How can a small protein cover exposed hydrophobic side chains while also satisfying the charged and backbone groups around them? That is the problem at this site on a helicase ATP-binding domain-containing protein, where greasy helices lie beside arginine-rich loops.

The target sequence is: MNAIDKNPSPRLRQQRAAIDGAMSRDRGRLLGMLSRCQAKPQDAALAATFEQALQASVQRRQVRAQQQPSITLDPQLPIAREADAIIELIRDHQVVVIAGETGSGKTTQLPKLCLAAGRGQAGMIGCTQPRRIAARAVASRVAQELQSELGQLVGFQVRFNDKVSDDSRIKFMTDGILLAEIASDRWLSNYDTIIVDEAHERSLNIDFLLGYLKQLLRKRPDLKLIVTSATIDTERFAQHFDNAPVISVEGRTFPVEVHHPPGCARRRADLPAWRT

The starting design, a 94-residue minibinder, is: SDYIDEILDIIRRLLYYVFASGSGGFSEEETRKVIEELQKALREELIEALGFSEAEAEEIIEEIMQIFRVVKPFYPPDAIDDIADWILDRIVSR

Predicted starting complex, target first:
Amino acid sequence: MNAIDKNPSPRLRQQRAAIDGAMSRDRGRLLGMLSRCQAKPQDAALAATFEQALQASVQRRQVRAQQQPSITLDPQLPIAREADAIIELIRDHQVVVIAGETGSGKTTQLPKLCLAAGRGQAGMIGCTQPRRIAARAVASRVAQELQSELGQLVGFQVRFNDKVSDDSRIKFMTDGILLAEIASDRWLSNYDTIIVDEAHERSLNIDFLLGYLKQLLRKRPDLKLIVTSATIDTERFAQHFDNAPVISVEGRTFPVEVHHPPGCARRRADLPAWRT
Amino acid sequence: SDYIDEILDIIRRLLYYVFASGSGGFSEEETRKVIEELQKALREELIEALGFSEAEAEEIIEEIMQIFRVVKPFYPPDAIDDIADWILDRIVSR
């Protein structure tokens, strides 16, 4: 006869740890089901339903990990020279700031580096653009480089047009599309990684997303954020995210530098806390 | 005090009417017309007081309205002033 510990039992901690191995989109539902199982410990049907849902979600994530696509970087792009350093930063930090000029390969190669770092298994890698000009075209190019049809491994979403599936690993979209998704899913639960591209554009949409994501990251330690900018003014973004690491991948010949900016006076720009 | 206070007031009123437009008890046509007039007033202040181009002002207004749709379901009505202050800070530091 097994007694349940008054402190979070070893079994409860094990069940919660198992949920951390599930798909990100399923985490909220699984935690809710676990809570109901604890409230009704004699309900064997509820416990069986929970275990079945947990196993299905964990297995789906494991399948995605086993089906890692073949990742080939364009060695002529400046970002390829820094690939190992970037992958290490993505693995080791929740937020990474990447500075690089147009033509550095950030937009097309960075999602592939996220895959190499193990992202895109628990959810999607969402990549925002400030303008609609390239969402489909960049998605098609990255899909071709990953030897997949558009809408399978790599998809896109713009207003009134999308090509993406439940099995997609990378989704290109405008910052306005990601903003609109917050209205229907405050947790952005379909994503395990978000790339905010071209943050130097200083749109209100980008600024709102950065403020919102700062709050969300505290509530979702599993979510990772990459912020890119084509300017050298990356200290502002690093400071906003509690001195996140910065790496520069310039089209010029400057060495890559990993640094944590000193504690500069922060702008008073925090978005008000949302309820819940 | 001056044009900054006027811009802040317009932003607060825009947010207030966006919150009201989903209530179902307000005339949607009248509310829409008030929102359009407030957008026009904001556009004029962004150009005249803050020196934005017409294209920049229009882009700012579109972004504000999109943010308002996102904040409406997740923020309490007493956050209107804080959200408006935040938006103004972003506009003037742009």

All structures and binding changes here come from a model's assessment of each variant's interface, not from measurements. The binder lays its third and fourth helices against target Leu204, Phe208 and the loop around Pro272. Every residue mentioned with a number above 100 is the target's, and the rest are the binder's. Each trial modifies the best design so far, called the working design, and is compared with it.

What happens on changing Glu63 to Gln, Phe74 to His and Arg94 to Gln? Glu63 rests on target Ser203, Leu204 and Asn205, Phe74 meets Ile182, Arg186 and Trp274, and Arg94 grazes the surface around Ser203. Predicted binding is stronger, and all three replacements are kept. Gln63 hydrogen-bonds to the backbone of Asn205 as well as Leu204, and His74 to that of Ile182 and Ala183. The added bonds may explain the gain, though no single replacement can be credited.

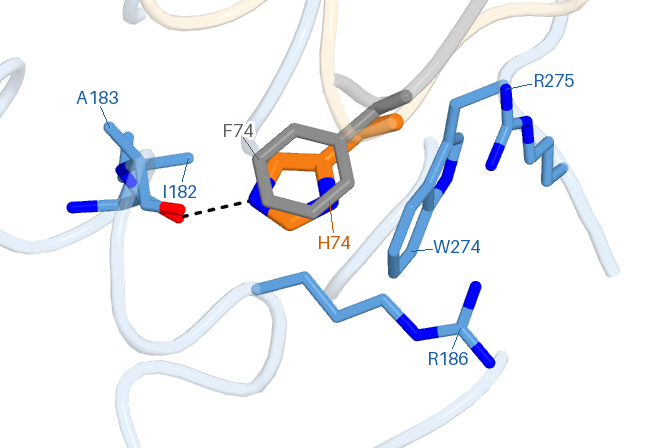
Phe74 to His beside target Ile182, Ala183 and Arg186, with the old side chain gray, the new one orange and target residues blue. Here and below, any dashes link polar atoms that lie close in one sampled model; the description keeps to bonds found in a majority of the models.

How does the design take Ile64 to Asp, Tyr75 to Trp and Arg90 to Ile? Ile64 touches target Leu204, Tyr75 lies between Phe208 and the Pro272 loop, and Arg90 forms a salt bridge with Asp207. The predicted loss is large, with no reliable placement of the binder. A charge beside leucine and a missing salt bridge are both plausible causes.

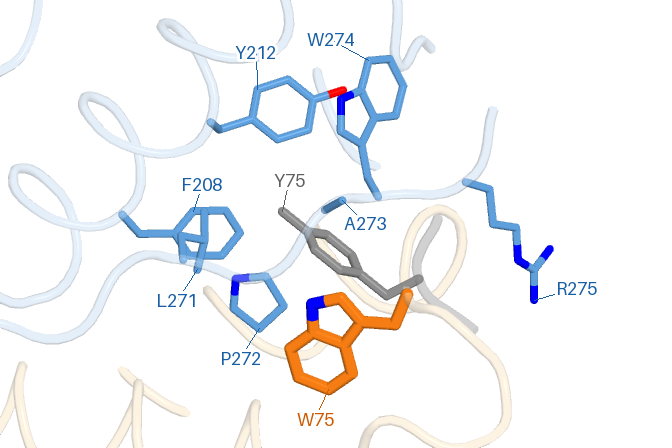
Tyr75 to Trp, overlaid on the earlier pose, near target Phe208 and Trp274.

What about Pro73 to Trp, Asp82 to Glu and Arg90 to Met? Pro73 makes a backbone hydrogen bond to target Arg275, Asp82 sits against Pro272, and Arg90 pairs with Asp207. This variant ranks far lower, and its binding mode is uncertain. Methionine cannot keep the salt bridge, although the other replacements may also contribute.

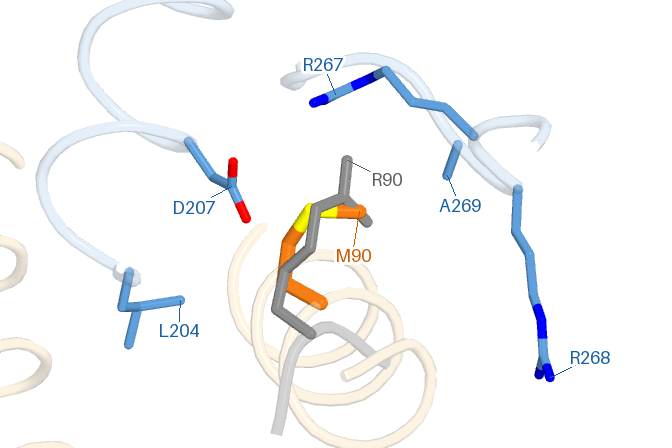
Arg90 to Met near target Asp207 and Arg268.

Does Arg69 to Ala matter, given that this third-helix arginine only brushes target Ala183? It brings a predicted gain and joins the working design. Alanine touches Ala183 just as lightly, and Pro73 loses its bond to Arg275, so the contacts do not explain the improvement.

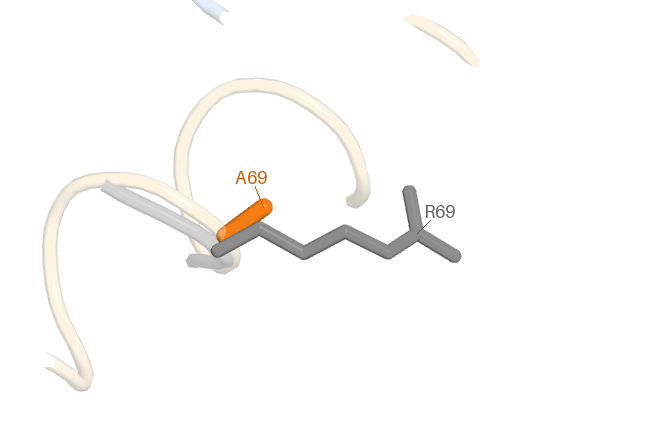
Arg69 to Ala, with no target residue close enough to draw.

What follows from Phe26 to Tyr, Glu62 to Ile and Ile87 to Leu? Phe26 has no lasting target contact, Glu62 forms a salt bridge with Arg159, and Ile87 just reaches Leu204. The combination is expected to enhance affinity and is carried forward. Leu87 now settles against Leu204, while neither Tyr26 nor Ile62 engages the target. A better hydrophobic fit may outweigh the lost salt bridge.

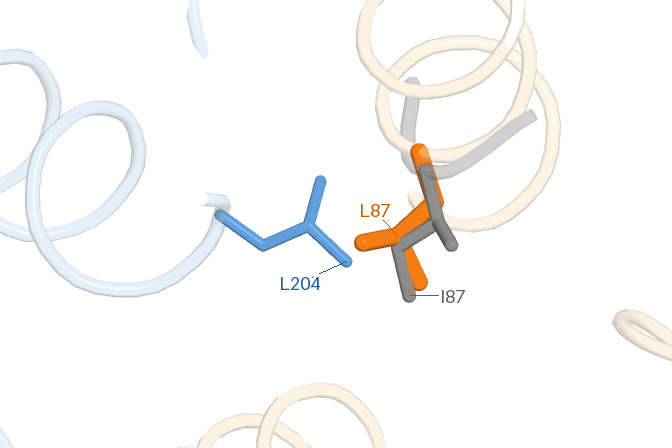
Ile87 to Leu beside target Leu204.

How do Ile60 to Met, Tyr75 to Asp and Arg90 to Gly fare? Ile60 skims target Leu204, Tyr75 lies on Phe208, Ala273 and Trp274, and Arg90 holds Asp207. Predicted binding is much weaker, and the model finds no convincing arrangement. Aspartate probably suits the aromatic surroundings poorly, while glycine removes a salt bridge and tends to loosen helices.

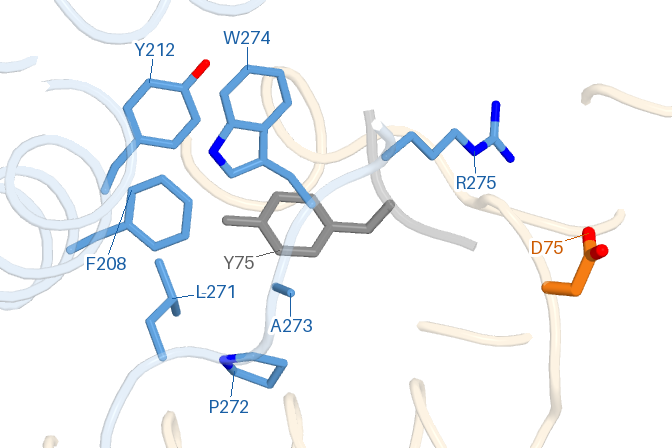
Tyr75 to Asp, overlaid on the earlier pose, near target Phe208 and Trp274.

What does Gln66 to Tyr do alone, where the third-helix glutamine hydrogen-bonds to target Asn205? It is predicted to destabilize the complex greatly, leaving no trustworthy pose. In this version of the binder, trading a polar contact for a bulky ring seems hard to accommodate.

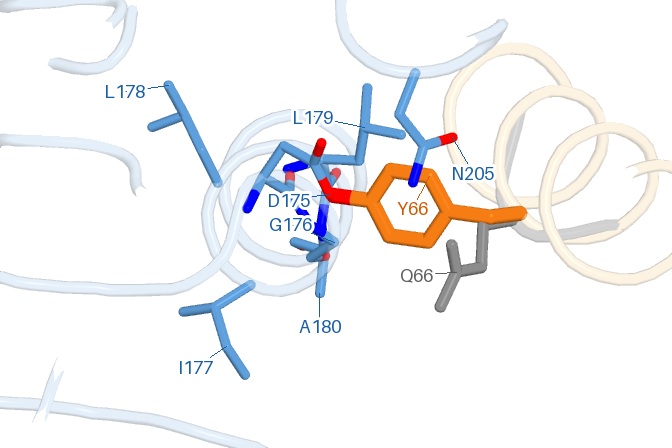
Gln66 to Tyr, overlaid on the earlier pose, near target Gly176, Leu179 and Asn205.

What if Ala69 to Val, His74 to Phe and Arg90 to Ala come together? Ala69 grazes target Ala183, His74 bonds to the Ile182 and Ala183 backbone, and Arg90 links Asp207 with the Ala269 backbone. The variant ranks much lower and cannot be placed with confidence. Phenylalanine and alanine lack the side-chain groups for those polar links, which may be why.

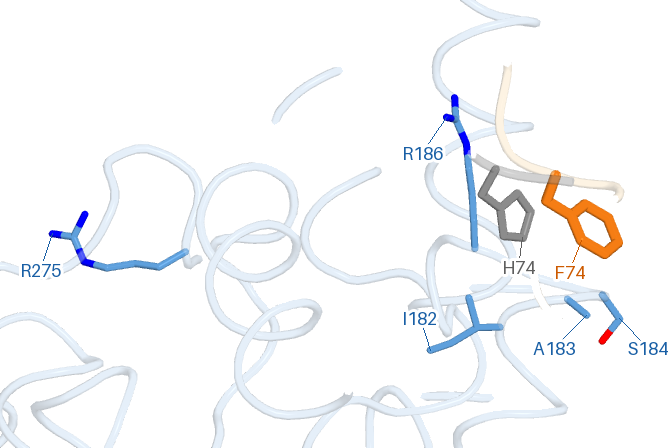
His74 to Phe beside target Ile182, Ala183 and Arg186.

How does the fourth helix respond to Ile83 to His, Asp89 to Gly and Ile91 to Tyr? The isoleucines touch target Pro272 and Leu204 respectively, and Asp89 pairs with Arg268. A large predicted loss follows, with the geometry unresolved. Disturbed hydrophobic packing, a lost charge pair and a more flexible helix could each play a part.

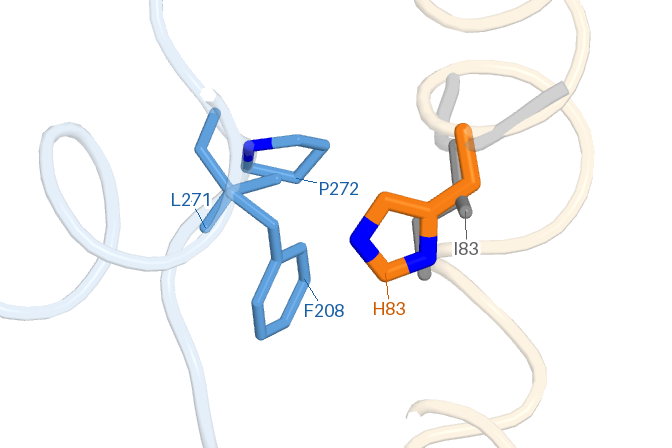
Ile83 to His, overlaid on the earlier pose, near target Phe208, Leu271 and Pro272.

Where do Gln66 to Thr, Ile83 to Leu and Arg90 to Met lead? The existing residues contact target Asn205, Pro272 and Asp207, in that order. The set is expected to reduce affinity sharply and yields no dependable structure. Every variant lacking Arg90 has fallen steeply, which suggests that its polar contacts matter, though it has never been replaced alone.

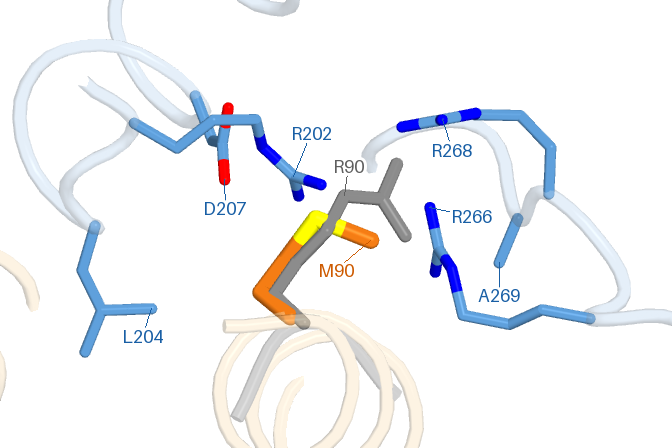
Arg90 to Met near target Arg202, Asp207 and Arg268.

What is the effect of Ile60 to Val, at a position that hardly reaches target Leu204? Predicted binding is about the same, so Ile60 stays. Valine makes the same glancing contact, suggesting that isoleucine's extra carbon contributes little.

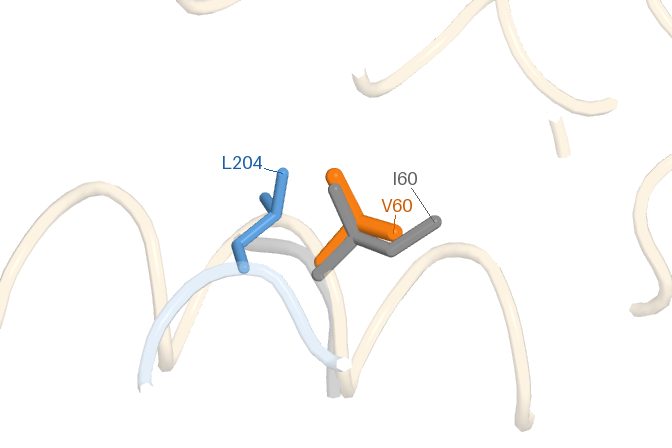
Ile60 to Val beside target Leu204.

What comes of Ile83 to Trp, enlarging a side chain that rests on target Pro272? The variant ranks far lower. Tryptophan reaches Phe208 and Leu271 as well, but Tyr75 leaves Phe208, Leu87 leaves Leu204, and His74 loses its backbone bond to Arg275. The ring appears to win its contacts at the expense of the wider interface.

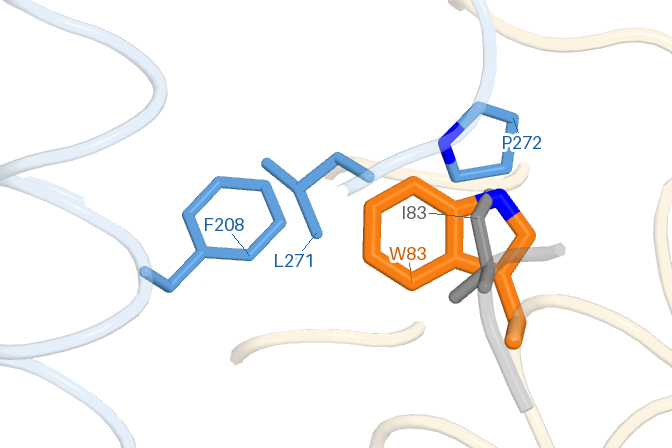
Ile83 to Trp among target Phe208, Leu271 and Pro272.

Does Ser93 to His make a difference, when the serine hydrogen-bonds to target Arg268? The prediction is essentially unchanged, and serine is retained. Histidine makes no lasting contact, so this bond near the binder's end seems dispensable.

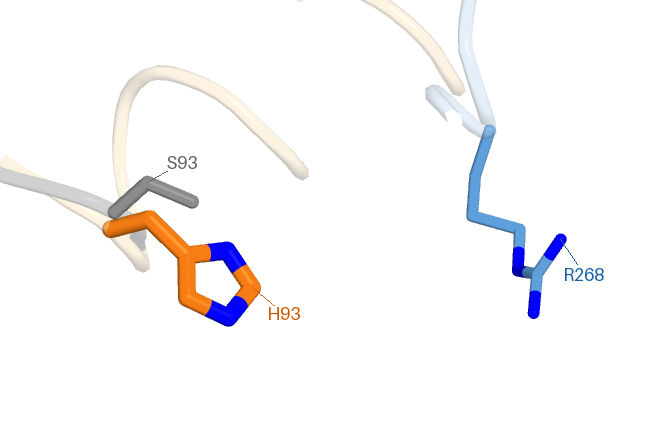
Ser93 to His near target Arg268.

What results from Ile60 to Leu, Ile83 to Leu and Leu87 to Pro? Ile60 brushes target Leu204, Ile83 leans on Pro272, and Leu87 sits against Leu204. Predicted binding is far weaker, and no credible pose emerges. Proline may disrupt the fourth helix, though its effect cannot be separated from that of the two new leucines.

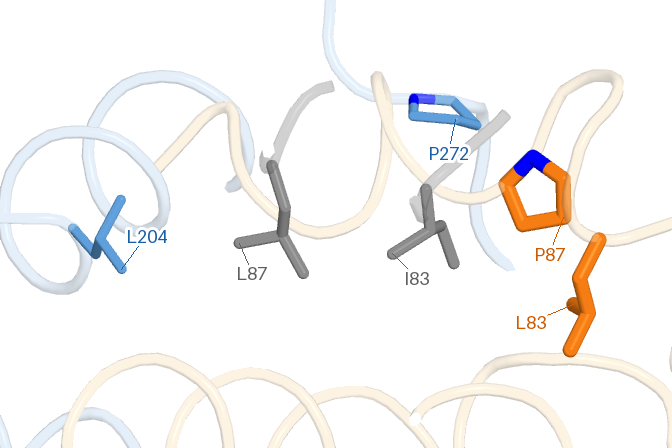
Leu87 to Pro and Ile83 to Leu, overlaid on the earlier pose, near target Leu204 and Pro272.

What does Pro73 to Ala do, where the third-helix proline lightly touches target Ala183 and Arg275? This replacement is predicted to stabilize the complex and enters the working design. Ala73 now nestles against Ala183. That closer fit, and alanine's greater preference for a helix, are likely reasons.

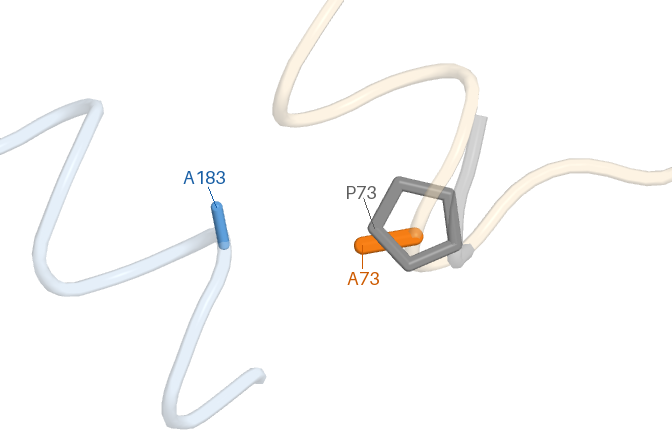
Pro73 to Ala beside target Ala183.

How do Ile62 to Glu, Gln66 to Tyr and Asp82 to Tyr act together? Ile62 has no regular partner on the target, Gln66 bonds to Asn205, and Asp82 touches Pro272. The variant ranks about the same, so the working design stands. Glu62 forms salt bridges with Arg132 and Arg159, Tyr66 covers Gly176, Leu179 and Ala180, and Tyr82 adds a hydrogen bond to the Asp270 backbone. These may offset the lost bond to Asn205 and Tyr75's departure from Phe208. The cost of Tyr66, large when it is tried alone, thus seems to depend on the surrounding sequence.

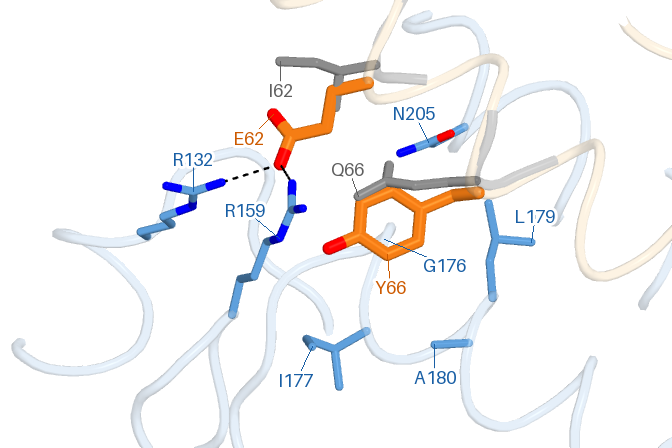
Gln66 to Tyr and Ile62 to Glu near target Arg132, Arg159, Leu179 and Asn205.

The best design overall carries Phe26 to Tyr, Glu62 to Ile, Glu63 to Gln, Arg69 to Ala, Pro73 to Ala, Phe74 to His, Ile87 to Leu and Arg94 to Gln. It ranks far higher than the start, and its interface is predicted with confidence.

Its sequence is: SDYIDEILDIIRRLLYYVFASGSGGYSEEETRKVIEELQKALREELIEALGFSEAEAEEIIIQIMQIFAVVKAHYPPDAIDDIADWLLDRIVSQ

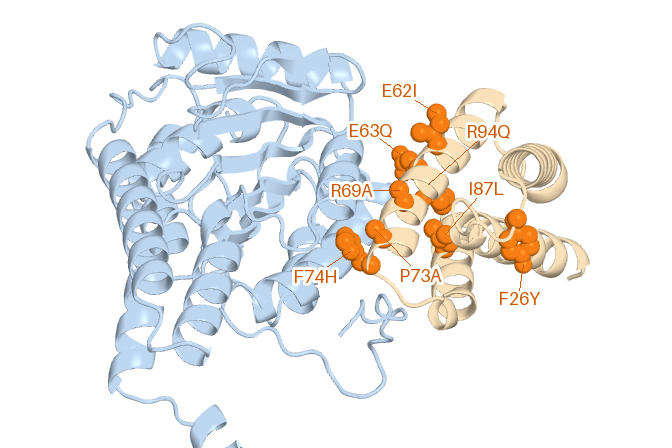
The whole final complex, with the target pale blue, the binder pale orange and the side chains that differ from the start as orange spheres.

What, then, does this target want from a binder? The predictions favor a hydrophobic center, with Ile64, Ile67, Leu87 and Ile91 around target Leu204, and Ile67, Val70 and Val71 on Phe208. The aromatic Tyr75 and Trp86 span Phe208 and the Pro272 loop, while Ile83 rests on Pro272 and a small Ala73 fits against Ala183. Around this center they favor polar partners: Gln63 and Gln66 at Asn205, His74 at the Ile182 and Ala183 backbone, and Arg90 at Asp207. They disfavor a bulky ring at position 83 and tolerate one at 66 only alongside other changes. They also argue against removing Arg90, putting aspartate at 64 or 75, or placing glycine or proline in the fourth helix, although that evidence comes only from combined replacements.